# A minibinder against a pentapeptide repeat protein

An arginine on a loop of the target, a pentapeptide repeat-containing protein from Rhodobacterales, meets this 73-residue minibinder in two ways: it hydrogen-bonds to the backbone where helix 1 ends, and it pairs with a glutamate just beyond. The effects described here, structures and outcomes alike, are a model's predictions, plausible but untested by experiment.

Target sequence: MTPMSPQELRAALTAPFVPGEALDLRARRITGALDLSGQSLCGFDLTGSVFEGRVTLAGATCLGLTWFRDCVFEQGLDGGGAVFGHDLRCDGAEFRGDACLRGAEMRGTCVLDAAVLRQETDLAGAEILSSFSCAATRFHGPVDLAGATLLGGLWAEGAIFQSGVNASDAEVYGRTWLRRITGADDRGGSCHASLMEQITPYGYMWT

Starting binder: GALTKDELVQMVRGHVLAHFELETFEDEDQRKIIARKYAQLVVKMFEVNFTEDEVEEIIDDTAKQLLAEAAAQ

Modelled complex:
């Protein structure tokens, strides 16, 4: 795995955006904290990379592809208030610190399928123009979706919510998949029932 | 440039059709609620400067197109 300083990565990601292009930055080890707060980022593929330090995207604008597939965030990710112009792909990723996307704006789908989130996951007030997908995702810490707007639906089949999920005032508009959701003390599907009671659905629900 | 009203209607229509069953749009209340929410969010997200009347026109045009899609099935 190729080591890369956070300064080198920041310089690459803040290069001018070119539509239809994404930097190939797969399988990098980022050797310190990465601060991209408030920056405009070009498209990138960081699939399989390891972030040793905290990654901050707070208030950043991700203009292109934002691919963190199979990444490890050793100190977590702060993307509060970030704008993602396309899909945010974190499928298969492991978050060893908090994952914050509170108030983020996502103009595509947020994908956490098969990810492992070991601390808090915060999507409160996030606005997702397409779907939030967390199929087979393992949430060890609490999940906050309070007031989120999921226009394309919630795709959580087989997700495990070990420390509960707050979805108070969440609005879910598109096709929604909640089959086989479990919690830490899920006697008779209580986590599934709780999530169903909290969301306001406007599309088909597959339970 | 900036998005035109017609481009916004097509963008909203495209997003809605990706995530809903067409029979949903046979119900007038449902297609208007959905068209309104999508249009309002897209206008906010893309920071376009439409008047309230123009946003209502976008909603109405989107709802008409969604109904036409359902009727074509």
């Amino acid at each position: 795995m190729t080591p890369m300083s956070p300064q080198e990565l920041r310089a690459a990601l803040t290069a001018p955006f070119v539509p239809g292009e994404a930097l190939d930055l797969r399988a990098r080890r980022i050797t310190g904290a990465l601060d991209l707060s408030g920056q405009s980022l070009c498209g990138f593929d960081l699939t399989g990379s390891v972030f040793e330090g905290r990654v901050t995207l707070a208030g950043a604008t991700c203009l292109g592809l934002t691919w963190f597939r199979d990444c490890v965030f050793e100190q977590g990710l702060d993307g509060g208030g970030a704008v993602f112009g396309h899909d945010l792909r974190c499928d298969g990723a492991e978050f060893r610190g908090d994952a914050c996307l509170r108030g983020a704006e996502m103009r595509g789908t947020c994908v956490l399928d098969a990810a492992v989130l070991r601390q808090e996951t915060d999507l409160a007030g996030a606005e997702i123009l397409s779907s939030f997908s967390c199929a087979a995702t393992r949430f060890h810490g609490p999940v906050d979706l309070a007031g989120a707007t999921l226009l394309g639906g919630l795709w959580a089949e087989g997700a495990i919510f070990q420390s509960g999920v707050n979805a108070s005032d969440a609005e879910v508009y598109g096709r929604t998949w909640l089959r086989r959701i479990t919690g830490a003390d899920d006697r008779g599907g209580s986590c599934h029932a709780s999530l169903m009671e909290q969301i306001t659905p406007y599309g088909y629900m597959w339970t | 440039g900036a998005l035109t009203k017609d481009e916004l209607v097509q963008m909203v229509r495209g997003h809605v059709l990706a995530h809903f069953e067409l029979e949903t749009f046979e119900d007038e209340d449902q297609r208007k609620i959905i068209a309104r929410k999508y249009a309002q969010l897209v206008v906010k997200m893309f920071e376009v400067n439409f008047t309230e009347d123009e946003v209502e026109e976008i909603i109405d045009d989107t709802a008409k197109q969604l109904l036409a899609e359902a009727a074509a099935q």

That arginine is Arg175; every residue numbered above 100 here belongs to the target. Elsewhere, the binder's helix 3 lies across Leu129 and Leu151 and reaches a charged patch of Glu105, Arg107 and Glu127.

## His15Asp

The His15Asp variant is predicted to associate far less readily than the starting design. In helix 1, the binder's histidine rests against the target's Leu129, whereas aspartate forms a salt bridge with Arg107. The binder shifts, and its Ala18 and His19 lose their backbone hydrogen bonds to Arg175. The new ion pair probably cannot repay that displacement, so histidine stays.

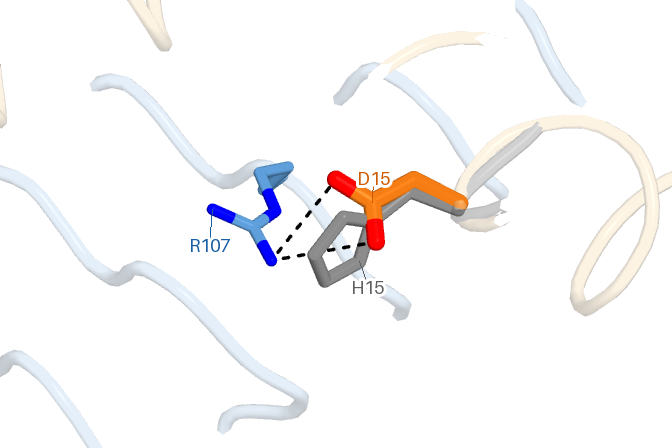
His15Asp beside target Arg107, with the old binder laid onto the new pose, the old side chain gray, the new one orange and the target blue. Here and below, any dashes link polar atoms that lie close in one sampled model; the text counts only contacts that most of the models share.

## Phe20Val/Glu21Trp

Set against the starting design, Phe20Val/Glu21Trp is computed to be far worse. The binder's Phe20, in the loop after helix 1, lies against the target's Tyr173, Gly174 and Gly203; valine finds no lasting contact. Tryptophan at 21 touches Arg175, Tyr204 and Trp206 but gives up the salt bridge, and the backbone bonds to Arg175 also disappear. Either replacement could be responsible, and neither is kept.

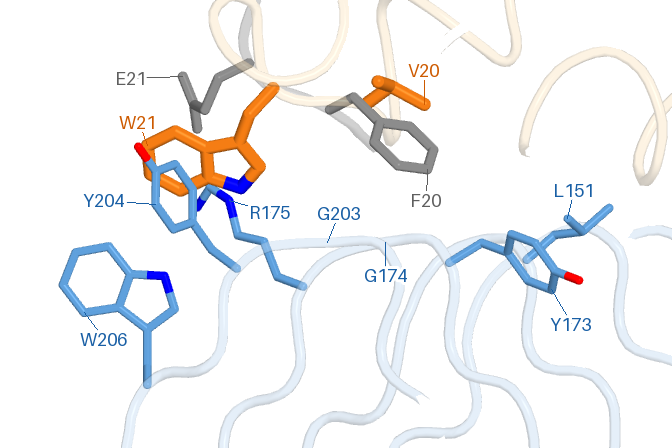
Phe20Val/Glu21Trp with target Tyr173, Gly174, Arg175, Tyr204 and Trp206.

## Ala18Asp/Met45His

Applied to this binder, Ala18Asp/Met45His is predicted to be detrimental to binding. Aspartate in helix 1 keeps the backbone bond to the target's Arg175. Histidine in helix 3 retains methionine's contacts with Glu105, Arg107, Glu127 and Leu129, and adds a hydrogen bond to Glu127. These contacts do not explain the decline, and the pair is dropped.

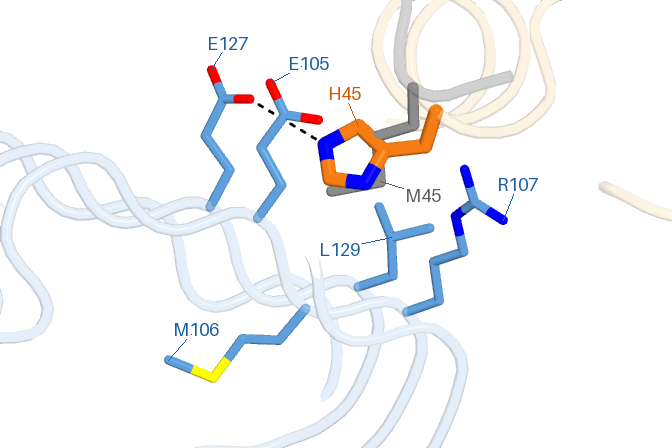
Met45His among target Glu105, Met106, Arg107, Glu127 and Leu129.

## Thr24Gln

Introducing Thr24Gln is expected to raise binding. Threonine, in the binder's helix 2, only grazes the target's Tyr204, while glutamine hydrogen-bonds to the backbone of Tyr202. Its extra length presumably brings a polar group within reach of that loop. This becomes the best design so far.

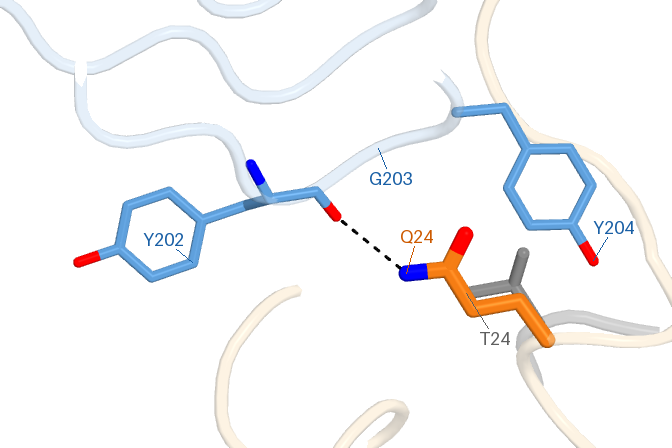
Thr24Gln beside target Tyr202, Gly203 and Tyr204.

## Ala18Ser/Phe46Tyr

The Ala18Ser/Phe46Tyr variant shows better predicted binding. Serine keeps the backbone bond to the target's Arg175, and tyrosine, in the loop after helix 3, leans on Arg107 as phenylalanine did. The changes lie elsewhere: the binder's His15 trades packing against Leu129 for a bond to its backbone, and Leu41 gains contact with that leucine, while Phe20 leaves Gly203 and Tyr38 loses its bond to the Leu151 backbone. Neither replacement can be credited alone, and both are carried forward.

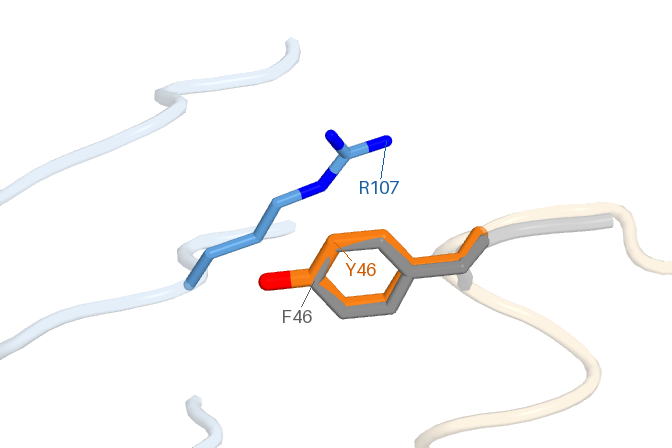
Phe46Tyr beside target Arg107.

## Gln24Thr

In the Gln24Thr variant, the binder's modelled hold on the target is weaker. Glutamine's bond to the target's Tyr202 backbone and its contact with Tyr204 vanish, and threonine offers nothing steady in return. This reversal supports the idea that reach matters here, and glutamine stays.

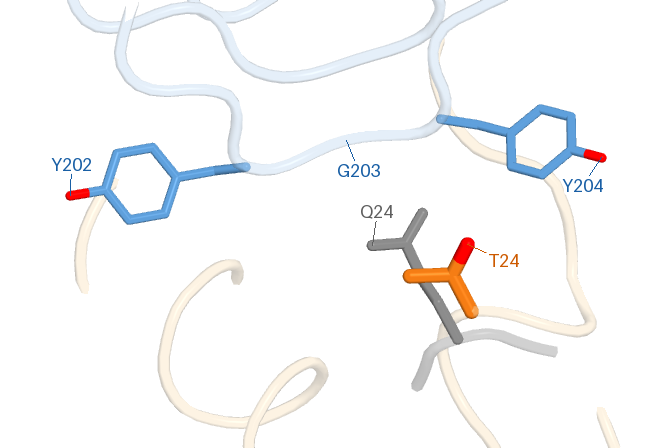
Gln24Thr beside target Tyr202, Gly203 and Tyr204.

## His15Gln/Tyr46Glu

The His15Gln/Tyr46Glu variant is predicted to associate less readily than the best design so far. Glutamine loses histidine's bond to the target's Leu129 backbone and its packing against Leu151, and merely brushes the surface. Glutamate turns the ring contact with Arg107 into a salt bridge. The cost cannot be divided between them, but again an ion pair with Arg107 is no guarantee of improvement. Both are discarded.

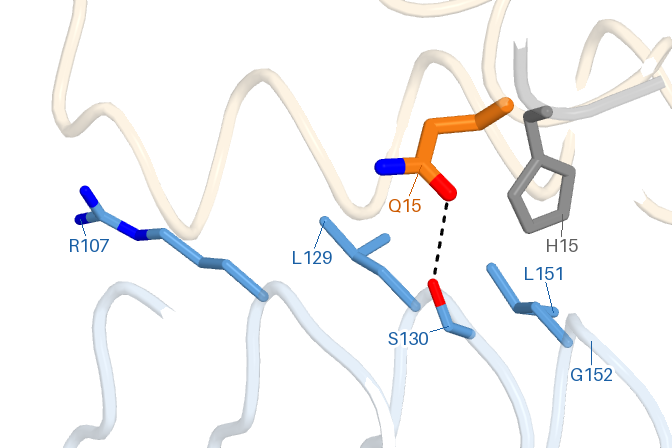
His15Gln with target Arg107, Leu129, Ser130 and Leu151.

## Met45Glu

Compared with the best design so far, Met45Glu is computed to be far worse. The binder's methionine lies against the target's Glu105, Glu127 and Leu129. Glutamate pairs with Arg107 but brings its negative charge close to Glu105. The binder shifts, and Ser18 and His19 lose their backbone bonds to Arg175. Repulsion is a likely cause, and methionine is retained.

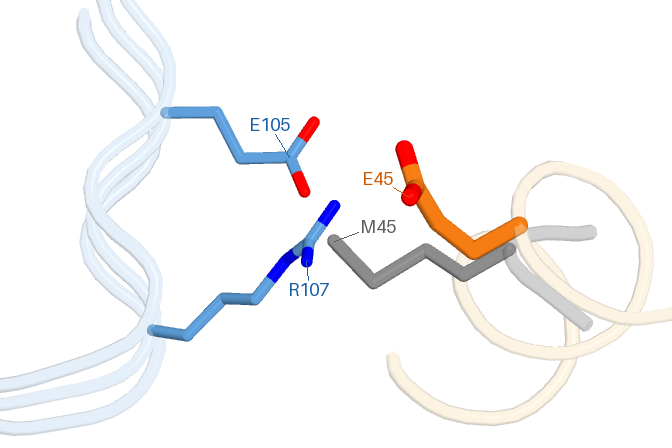
Met45Glu with target Glu105 and Arg107, the old binder laid onto the new pose.

## Tyr46Gln

Applied to this binder, Tyr46Gln is predicted to harm binding. Tyrosine rests against the target's Arg107, whereas glutamine makes no persistent contact. Aromatic rings offer arginine a broad, flat partner, which seems useful in this version of the binder. Tyrosine stays.

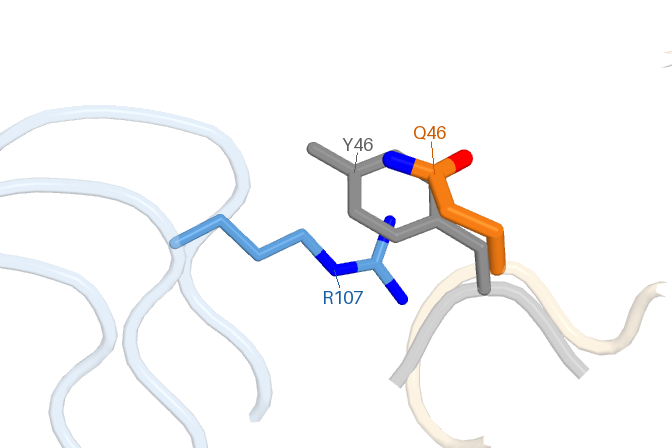
Tyr46Gln beside target Arg107.

## Tyr38Phe

Introducing Tyr38Phe is expected to strengthen binding. Either ring, projecting from helix 3, covers the target's Leu129 and Leu151. The tyrosine has already lost its hydrogen bond to the Leu151 backbone, so removing the hydroxyl plausibly spares an unpaired polar group a greasy environment. The binder also gains contacts from Gln24 to the Tyr173 backbone, Met45 to Met106, and Tyr46 to Leu129. This is now the best design so far.

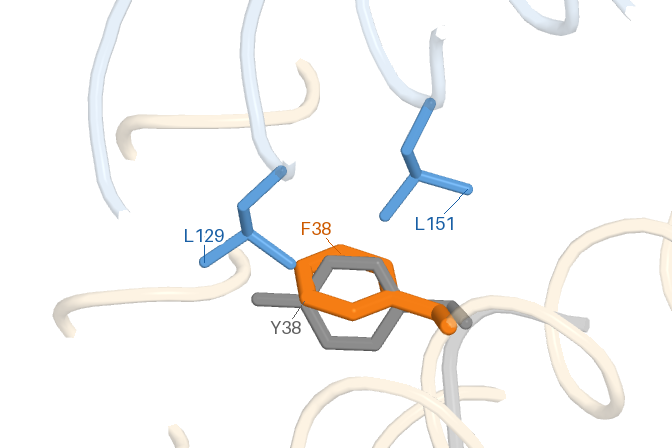
Tyr38Phe against target Leu129 and Leu151.

## Lys44Asn

The Lys44Asn variant shows essentially unchanged predicted binding. Lysine, in helix 3, forms salt bridges with the target's Glu105 and Glu127, while asparagine scarcely reaches Glu105. Those bridges apparently contribute little overall, perhaps because water competes for the charges. With no gain, lysine is left in place.

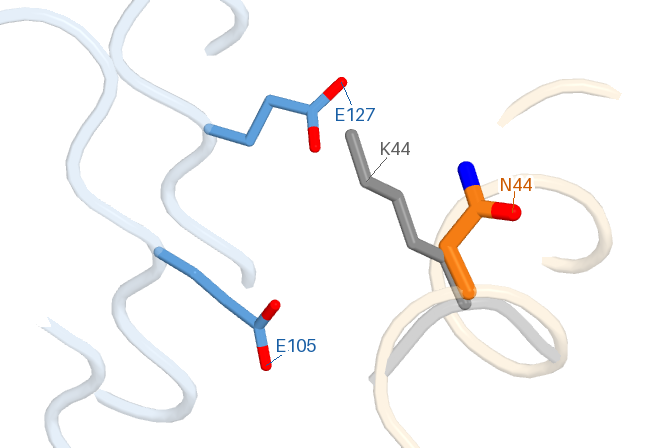
Lys44Asn beside target Glu105 and Glu127.

## Met45Glu with Phe38 present

With Met45Glu on this newer background, the binder's modelled hold is far weaker. The backbone bond to the target's Arg107 survives, but methionine's packing against Glu105, Met106, Arg107 and Glu127 gives way to a carboxylate close to both glutamates. This time the penalty comes without a shift of the binder, which points to local repulsion and lost packing. Methionine stays.

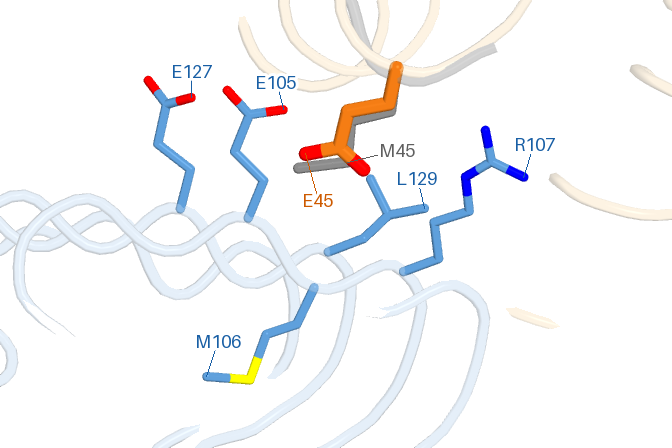
Met45Glu among target Glu105, Met106, Arg107, Glu127 and Leu129.

## Gln24Tyr

The Gln24Tyr variant is predicted to associate about as readily as the best design so far. Glutamine bonds to the target's backbone at Tyr173 and Tyr202; tyrosine lies against Tyr202 and Gly203 and bonds to the Gly203 backbone. One long hydrogen-bonding side chain seems able to stand in for another, and glutamine is kept.

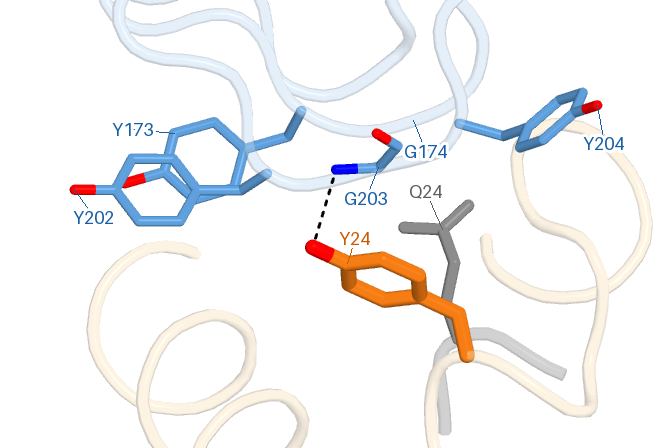
Gln24Tyr with target Tyr173, Tyr202, Gly203 and Tyr204.

## Tyr46Gln with Phe38 present

Against the best design so far, Tyr46Gln is now computed to be roughly equivalent. Tyrosine's packing with the target's Arg107 and Leu129 dwindles to a glancing touch of Arg107. The same replacement was costly before Tyr38Phe, so the ring's value appears to depend on its background, though the contacts do not show why. Tyrosine remains.

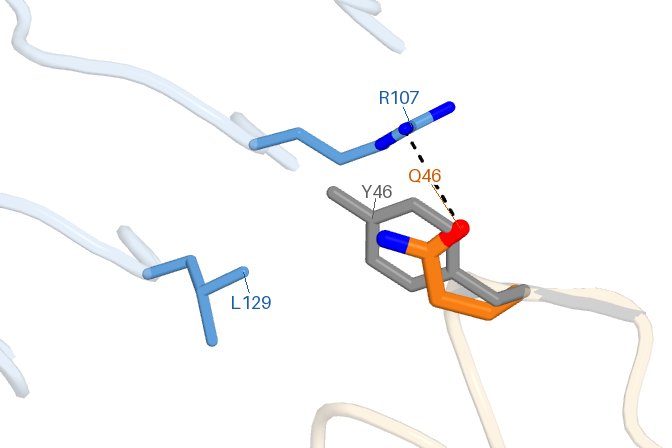
Tyr46Gln beside target Arg107 and Leu129.

## His19Asn

Applied to this binder, His19Asn is predicted to be neutral for binding. At the end of helix 1, asparagine preserves histidine's hydrogen bond to the target's Ser131, its contact with Gly152 and the backbone pairing with Arg175, and it hydrogen-bonds to Ser130 where histidine packed. The smaller polar group seems to do the same job, and the step is not adopted.

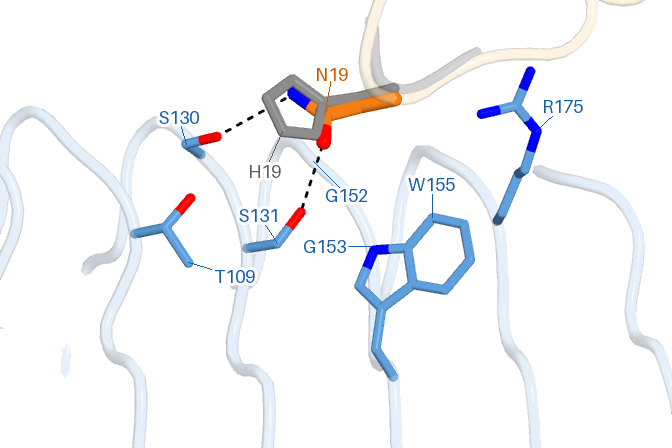
His19Asn with target Ser130, Ser131, Gly152 and Arg175.

## Gln24Thr/Tyr46Phe

In the Gln24Thr/Tyr46Phe variant, the binder's predicted hold is about the same. Threonine gives up the bonds to the target's Tyr173 and Tyr202 backbones, while phenylalanine keeps the contacts with Arg107 and Leu129. Gln24Thr alone was harmful earlier, so either Phe46 compensates or Phe38 makes the binder more tolerant; this step cannot distinguish the two. Neither replacement is kept.

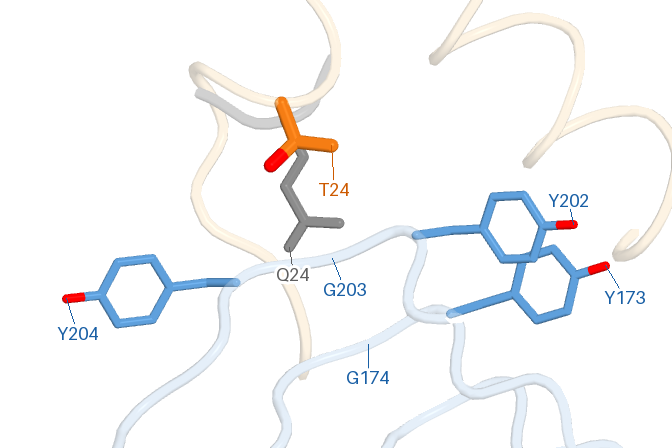
Gln24Thr with target Tyr173, Gly174, Tyr202, Gly203 and Tyr204.

## Ala18Ser/Thr24Gln/Tyr38Phe/Phe46Tyr

The best design overall carries these four replacements and is predicted to bind far better than the start, with a confidently modelled interface.

Final binder: GALTKDELVQMVRGHVLSHFELEQFEDEDQRKIIARKFAQLVVKMYEVNFTEDEVEEIIDDTAKQLLAEAAAQ

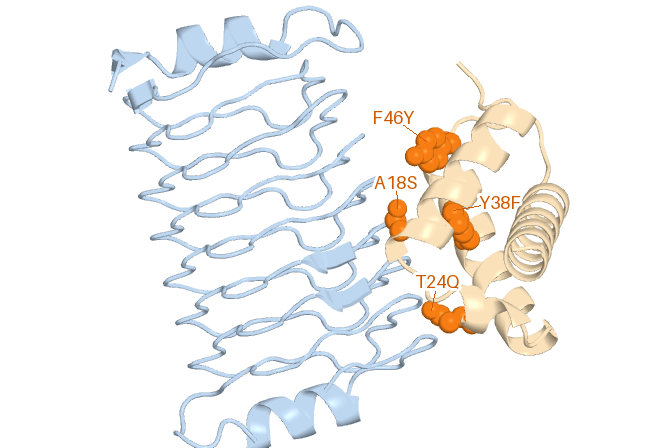
The whole final complex, with the target pale blue, the binder pale orange and the side chains of Ala18Ser/Thr24Gln/Tyr38Phe/Phe46Tyr as orange spheres.

## What this target wants from a binder

The predictions favor a binder whose backbone at positions 18 to 20 stays hydrogen-bonded to the target's Arg175, with Phe20 against Tyr173 and Glu21 supplying the counter-charge, although those two were only tested together. Histidine is favored at 15, and either histidine or asparagine suits 19.

Along helix 3 they favor nonpolar side chains: phenylalanine at 38, beside Leu41, over the target's Leu129 and Leu151, and methionine at 45. A long hydrogen-bonding residue at 24 and an aromatic ring at 46 are also favored, though both seem less critical once Phe38 is present. The salt bridges from Lys44 appear dispensable.

The predictions argue against acidic residues aimed at the target's Arg107, since every variant that forms that salt bridge fares worse. They particularly disfavor aspartate at 15, which displaces the binder, and glutamate at 45, where the target's own Glu105 and Glu127 lie close by.